The target was a bacterial CRM domain-containing protein, or possibly one domain of it. Its binding site combined a basic helix near the N-terminus, an acidic helix farther along the chain, and neighboring loop and strand residues.

Target sequence: MTGKQKRFLRALASTMPAVVMIGKGGLEDAVIDSARAAITARELIKVKVLNNAPVDPEETFEELADMLGAELVQVIGHNGVLYKAKKDPKIILPR

Starting antibody Fv: VH: QITLKESGPTLVKPTQTLTLTCTVSGFSLTLKNIHWIRQPPGKALEWLGVIRHDGSTDYNAAFMSRLTITKDNSKNQVVLTMNNMDPVDTATYYCARSDHKTRYHTYWGQGTLVTVSS VL: DIQMTQSPSSLSASVGDRVTITCKASQDIDVSLAWYQQKPGKAPKLLIYDADLRRTGVPDRFSGSGYGTDFTFTISSLQPEDIATYFCQQAYELPLTFGQGTKLEIK

Structure prediction before any mutation:
Amino acid sequence: MTGKQKRFLRALASTMPAVVMIGKGGLEDAVIDSARAAITARELIKVKVLNNAPVDPEETFEELADMLGAELVQVIGHNGVLYKAKKDPKIILPR
Amino acid sequence: QITLKESGPTLVKPTQTLTLTCTVSGFSLTLKNIHWIRQPPGKALEWLGVIRHDGSTDYNAAFMSRLTITKDNSKNQVVLTMNNMDPVDTATYYCARSDHKTRYHTYWGQGTLVTVSS
Amino acid sequence: DIQMTQSPSSLSASVGDRVTITCKASQDIDVSLAWYQQKPGKAPKLLIYDADLRRTGVPDRFSGSGYGTDFTFTISSLQPEDIATYFCQQAYELPLTFGQGTKLEIK
Repeated sequence: MTGKQKRFLRALASTMPAVVMIGKGGLEDAVIDSARAAITARELIKVKVLNNAPVDPEETFEELADMLGAELVQVIGHNGVLYKAKKDPKIILPR
Repeated sequence: QITLKESGPTLVKPTQTLTLTCTVSGFSLTLKNIHWIRQPPGKALEWLGVIRHDGSTDYNAAFMSRLTITKDNSKNQVVLTMNNMDPVDTATYYCARSDHKTRYHTYWGQGTLVTVSS
Repeated sequence: DIQMTQSPSSLSASVGDRVTITCKASQDIDVSLAWYQQKPGKAPKLLIYDADLRRTGVPDRFSGSGYGTDFTFTISSLQPEDIATYFCQQAYELPLTFGQGTKLEIK
């Protein structure tokens, strides 16, 4: 993924709400399944590690991205932006 | 809680083989890549090579003929072996971690100074 | 190999000053550039990755910009604890290569 494409996705995600929350349980199976469903449906999602979660946000987003086969586009504090294109992509990346 | 620490000899004679061990804690070597990087006194950092989460390696061509990186995942150890040391190889040697999908060094060991002298 | 040329090699500034360091790559590296801080006797610390992304926990006064071959690192308001040497690193291709560093001192 090029830098232009990453910056495009960051701009697109800047106003998006988090749709997956990681709480006290960390990356438990239910959270991973929710994230997989969300990214499969939307291609681009924002995930938040709640302030009371006993996990490091950056490490958690790296692990989640790997589990989903997704790109970790950005980490901002407790928020992570993940991207995974569908076979028939809805989001058209710039060249 | 994530730490890396280099250990090994601090003085090596010319032509000898250097062996350094990087001991890691707080993460699994099956998930992250470990790089070896050195810094000669007063000079720029030099990348030596990487051993990846899956055990694959790449080496800087300038050192490839005398450089080997191995690991033992169960012992949390990554080993640098560098043959035929020369005084120009005097440097601080670091191990550093990256995620398996990136090449940015998110955590570094404190480094160990290796002096190559008669 | 990709050569990273950093300037200036040293600079001295006052607390509160805006500090700018530049890094030029010998070929197009897209946004694959990091900035590190290294304090005397210590290992480097990653501040900025992908040219302009600040690592979590890094103060807002640190920023990066650039694309292609020309990159800039900025400290918006210099603090006493920012005394260090700063390095760029390209992450575009192996071997990974570093700028020669900029030694920053405070008057």

All structures and binding effects described here were predicted by computation, and none was measured in an experiment. Residues were numbered sequentially along each chain, without an antibody numbering scheme.

In the starting design, the first running best, heavy-chain Lys32 formed a salt bridge with target Glu62, and heavy-chain Arg97 with target Glu59 and Glu62. On the basic side, light-chain Asp50 paired with target Lys6, and light-chain Asp52 with target Arg7 and Arg10.

The first step put serine in place of heavy-chain Lys101, in CDR-H3, and was predicted to be very harmful. The lysine had hydrogen-bonded to the backbone of target Ala70. Serine was probably too short to do so, although the variant could not be placed reliably on the target.

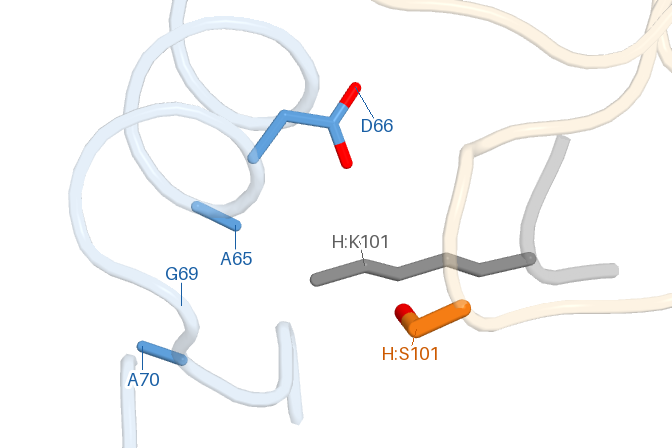
Serine (orange) in place of heavy-chain Lys101 (gray), with target Asp66, Gly69 and Ala70 (blue). These views use one predicted model apiece and draw its polar contacts as dashes; the text follows the consensus of the predictions, so the two can differ.

The second step combined tyrosine in place of light-chain Asp50 with tryptophan in place of light-chain Leu53, both in CDR-L2. The pair was expected to reduce affinity greatly. Tyrosine removed the charge that had paired with target Lys6, while tryptophan added bulk where leucine had rested against target Arg10 and Gln74. No dependable structure emerged, and either swap could have been responsible.

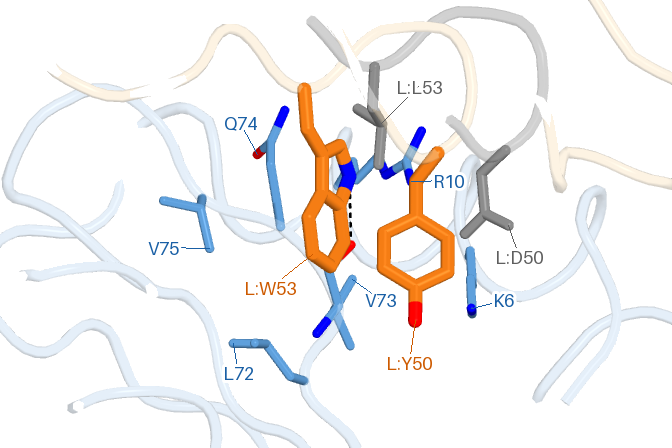
Tyrosine and tryptophan in place of light-chain Asp50 and Leu53, with target Lys6, Arg10 and Gln74.

Next came glycine in place of heavy-chain Asp99 together with serine in place of heavy-chain Lys101, a combination predicted to be harmful. Asp99 had lain against target Glu62, putting two negative charges close together. The setback was smaller than with serine alone, perhaps because glycine relieved that repulsion, but the new contacts were too uncertain to confirm this.

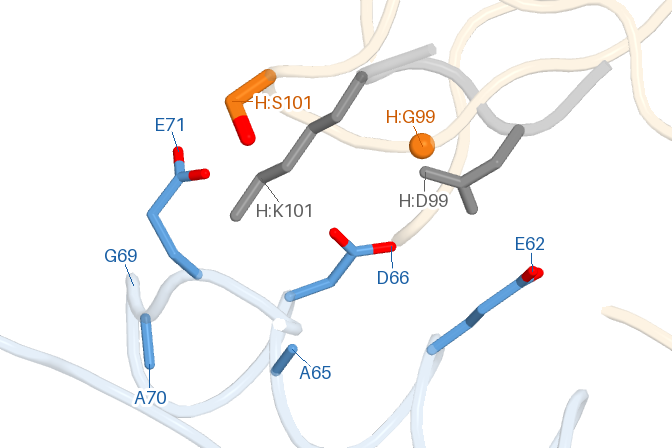
Glycine and serine in place of heavy-chain Asp99 and Lys101, with target Glu62, Asp66 and Ala70.

Isoleucine in place of light-chain Val31, in CDR-L1, was expected to enhance affinity greatly. Valine had touched only target Gly3, whereas isoleucine, one carbon larger, also reached target Arg7 and probably filled the space beside the helix better. Elsewhere, target Arg10 switched its salt bridge from light-chain Asp52 to Asp50, and heavy-chain His100 lost its hydrogen bond and packing with target Asp66. This variant became the running best.

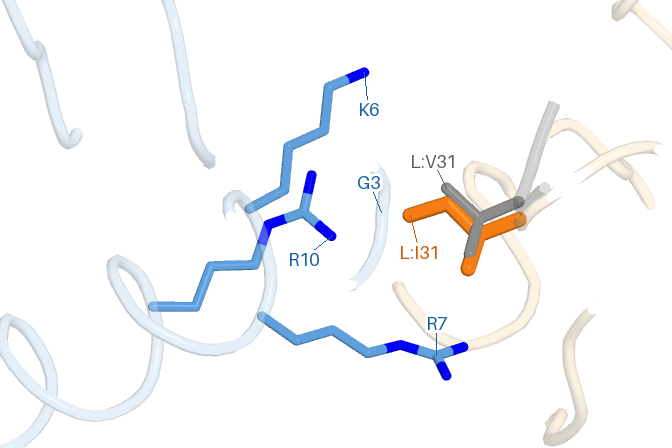
Isoleucine in place of light-chain Val31, with target Gly3, Lys6, Arg7 and Arg10.

The fifth step, aspartate in place of light-chain Leu53, was predicted to be strongly harmful. Giving up leucine's packing against target Arg10 and Gln74 may have been costly in this background. Without a trustworthy model of the complex, it was unclear why an acid near an arginine did not compensate.

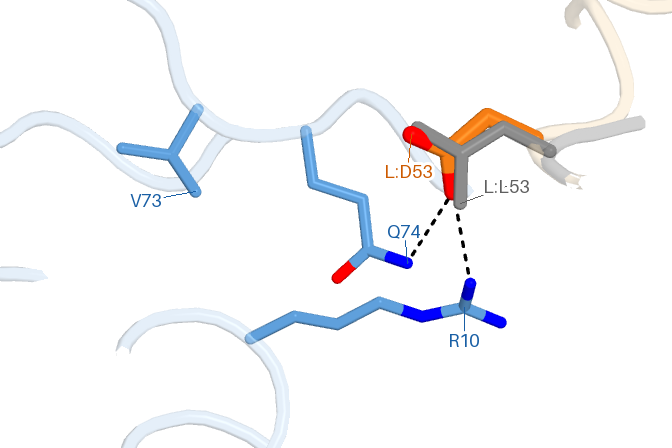
Aspartate in place of light-chain Leu53, with target Arg10, Val73 and Gln74.

Serine in place of heavy-chain Lys101 was then tried on the new running best and was expected to reduce affinity. Here the lysine had made a salt bridge with target Asp66 as well as its bond to the backbone of target Ala70. Serine made no lasting contact, consistent with a need for length and positive charge.

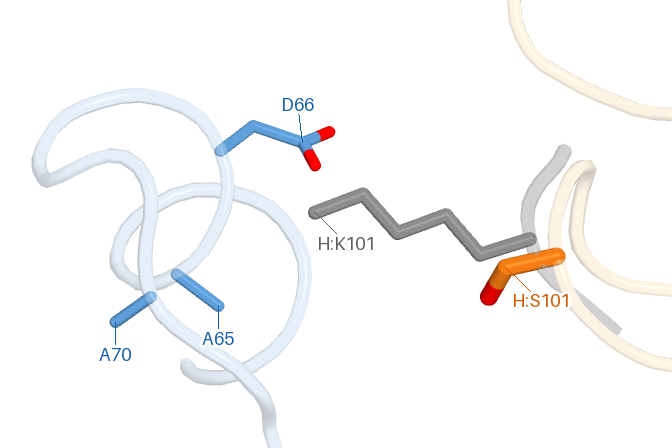
Serine in place of heavy-chain Lys101, with target Ala65, Asp66 and Ala70.

With glutamine in place of light-chain Asp30, a large reduction in affinity was expected. The aspartate had hydrogen-bonded to the backbone of target Gly3, at the start of the basic helix. Short acidic side chains generally suit the exposed amide groups at such helix ends. The longer, neutral glutamine may have fitted less well, though its position could not be established.

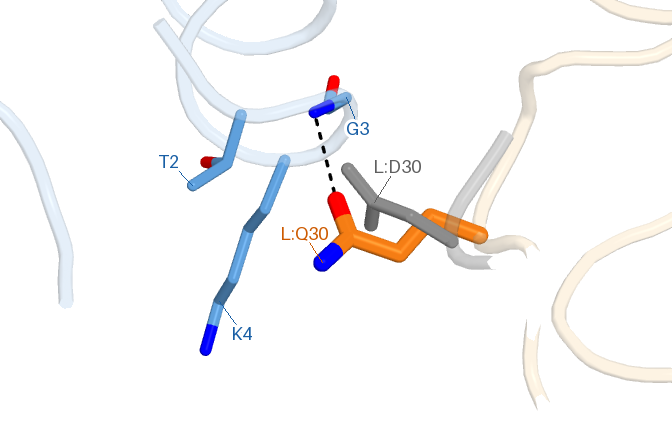
Glutamine in place of light-chain Asp30, with target Thr2, Gly3 and Lys4.

The eighth step put histidine in place of light-chain Leu53 and was predicted to be very harmful. Histidine kept the packing against target Gln74 and added a hydrogen bond to the backbone of target Val75, but it lost target Arg10, and the antibody shifted. The new bond apparently did not make up for those changes.

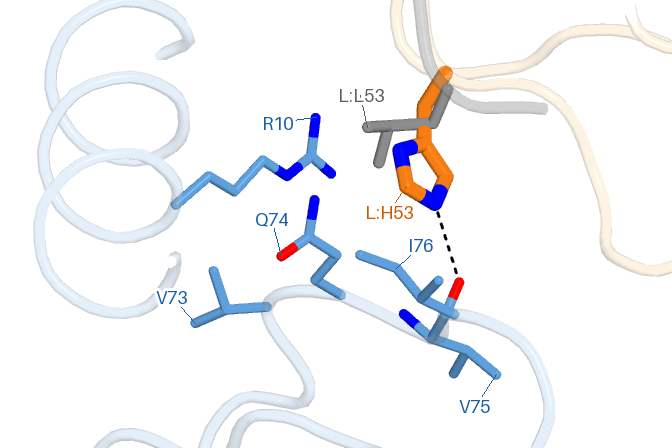
Histidine in place of light-chain Leu53, with target Arg10, Gln74 and Val75.

Tyrosine in place of heavy-chain His100 was predicted to be harmful. The histidine had only grazed target Asp66, while tyrosine packed against it and formed a hydrogen bond. These added contacts did not explain the decline.

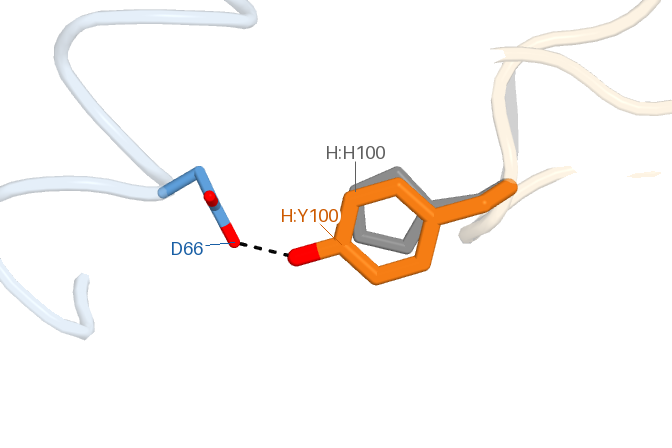
Tyrosine in place of heavy-chain His100, with target Asp66.

The tenth step paired lysine in place of heavy-chain His100 with glutamate in place of light-chain Ala51, and was expected to reduce affinity sharply. Each swap turned a glancing contact into a salt bridge, the lysine with target Asp66 and the glutamate with target Arg7. However, heavy-chain Lys101 and light-chain Asp52 lost their bridges to those same residues. The new charges seemed to displace existing partners, although neither swap was tested alone.

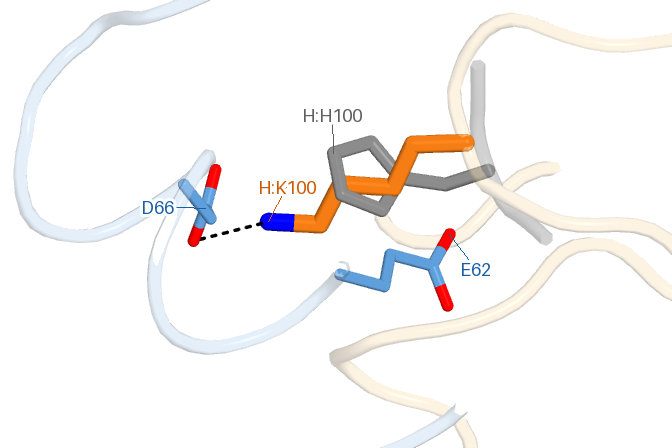
Lysine in place of heavy-chain His100, with target Asp66.

Glutamate in place of heavy-chain Lys101 was expected to reduce affinity. The links to target Asp66 and Ala70 disappeared, and glutamate found no stable partner, plausibly because the acidic helix repelled it. Heavy-chain His100 regained its hydrogen bond and packing with target Asp66, but this was apparently not enough.

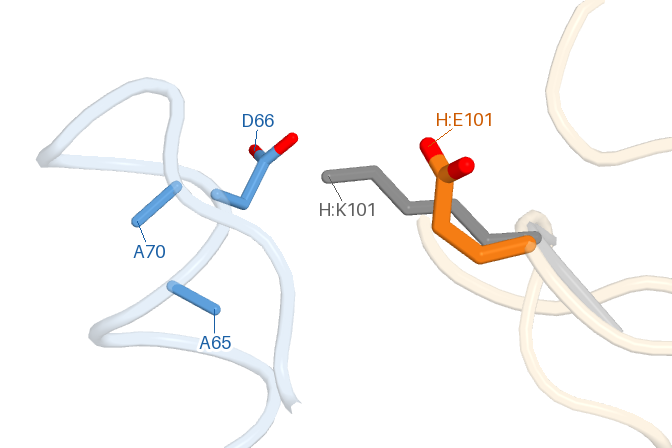
Glutamate in place of heavy-chain Lys101, with target Ala65, Asp66 and Ala70.

The twelfth step combined alanine in place of heavy-chain Asp99 with aspartate in place of light-chain Leu53, and was predicted to be very helpful. Alanine still lay against target Glu62 but brought no like charge, while the new aspartate traded leucine's packing for salt bridges with target Lys6 and Arg10.

The antibody also shifted. Heavy-chain Leu31 met target Met67, and target Asp66 gained a salt bridge with heavy-chain Lys32 and a hydrogen bond with the backbone of heavy-chain His100, while losing its bridge to heavy-chain Lys101. Light-chain Ile31 and Asp50 released target Arg7 and Arg10, respectively. Since the same aspartate alone had fared badly in the fifth step, its value appeared to depend on the alanine, perhaps because removing the repulsion let the antibody settle differently. Both swaps entered the running best.

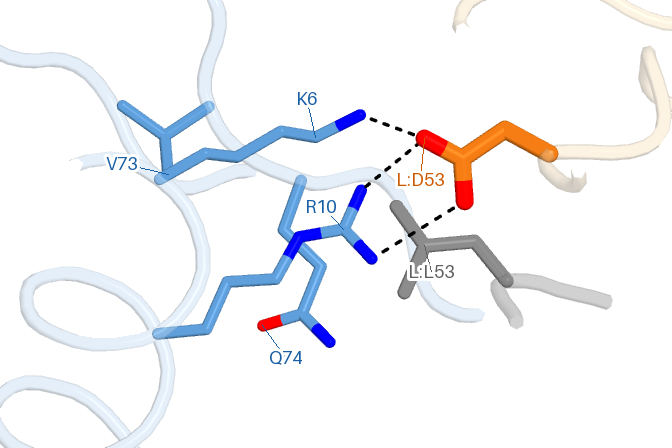
Aspartate in place of light-chain Leu53, with target Lys6, Arg10 and Gln74.

Glutamine in place of the new light-chain Asp53 was predicted to be harmful. Both salt bridges at that position vanished, leaving only a faint contact with target Arg10, although light-chain Asp50 paired with that arginine again. This suggested that negative charge at light-chain position 53 mattered in the shifted arrangement.

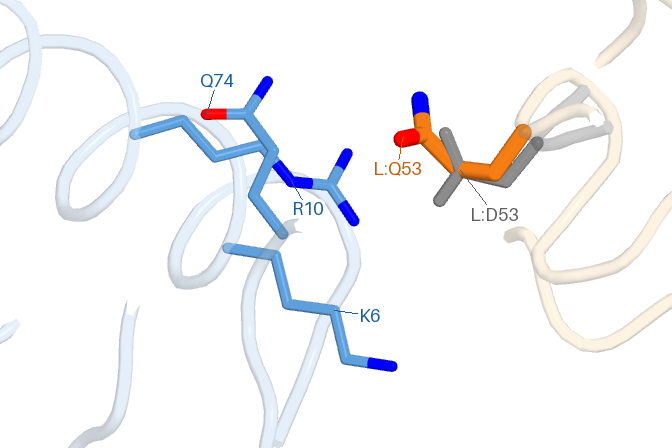
Glutamine in place of light-chain Asp53, with target Lys6, Arg10 and Gln74.

The fourteenth step, glutamine in place of heavy-chain His100, was expected to enhance affinity. Like histidine, glutamine packed against target Asp66 and made hydrogen bonds involving both its own backbone and that of the aspartate. Heavy-chain Lys101 lost a hydrogen bond to the backbone of target Gly69, so the contacts offered no clear reason for the gain. The swap was carried into the running best.

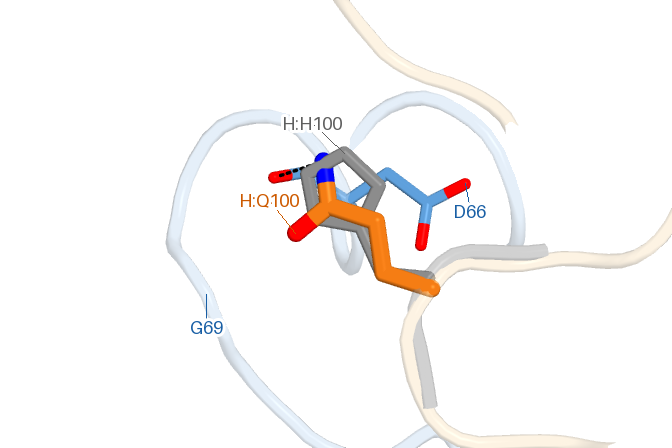
Glutamine in place of heavy-chain His100, with target Asp66 and Gly69.

Histidine in place of heavy-chain Arg97 was predicted to be harmful. Arginine had bridged target Glu59 and Glu62, whereas histidine held no steady contact, probably because it was shorter and largely uncharged. Heavy-chain Lys32 also moved from target Glu62 to Glu63, and heavy-chain Ala99 lost touch with target Glu62.

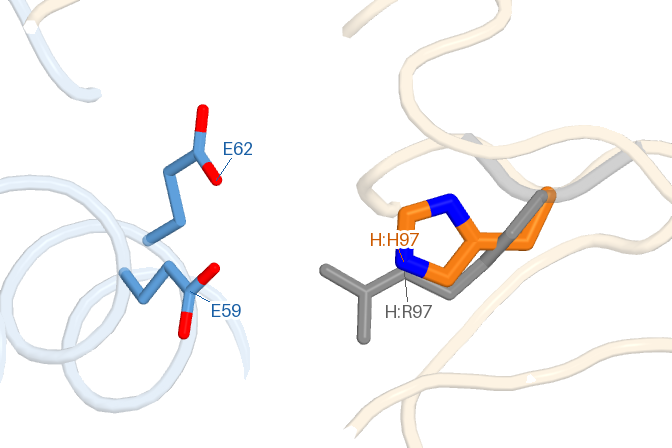
Histidine in place of heavy-chain Arg97, with target Glu59 and Glu62.

The best design overall was therefore that of the fourteenth step, carrying heavy-chain Ala99 and Gln100 with light-chain Ile31 and Asp53. Its interface was modelled with confidence, and together the swaps were expected to enhance affinity greatly over the start.

Final design: VH: QITLKESGPTLVKPTQTLTLTCTVSGFSLTLKNIHWIRQPPGKALEWLGVIRHDGSTDYNAAFMSRLTITKDNSKNQVVLTMNNMDPVDTATYYCARSAQKTRYHTYWGQGTLVTVSS VL: DIQMTQSPSSLSASVGDRVTITCKASQDIDISLAWYQQKPGKAPKLLIYDADDRRTGVPDRFSGSGYGTDFTFTISSLQPEDIATYFCQQAYELPLTFGQGTKLEIK

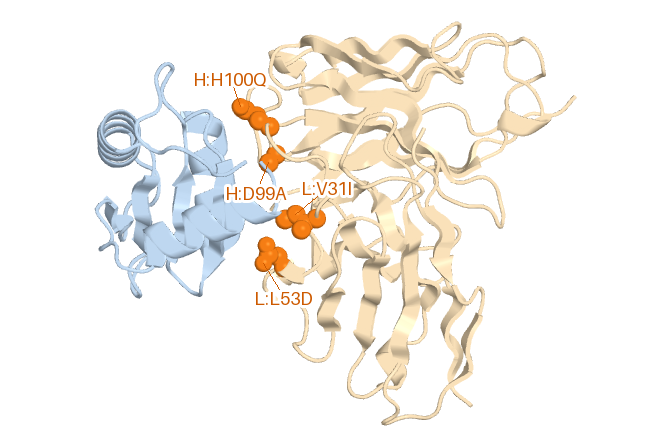
The final complex, with the target in pale blue, the antibody in pale orange and side chains that differ from the start as orange spheres.

Against the target's acidic helix, the predictions favored long, positive side chains: heavy-chain Arg97 for target Glu59 and Glu62, supported by heavy-chain Lys32 for target Glu62 and Asp66. They also favored a small, neutral residue at heavy-chain position 99 and glutamine at heavy-chain position 100, beside target Asp66. Heavy-chain Lys101, which ended up against target Gly69, Ala70 and Glu71, was preferred to serine or glutamate.

Against the basic helix, the predictions favored light-chain Asp30 and the hydrophobic Ile31 at target Gly3, light-chain Asp50 at target Lys6, and light-chain Asp53 at target Lys6 and Arg10, the last only in company with heavy-chain Ala99. They argued against acids facing the acidic helix, ring-bearing side chains at light-chain position 53, and extra charges that competed for target residues already paired.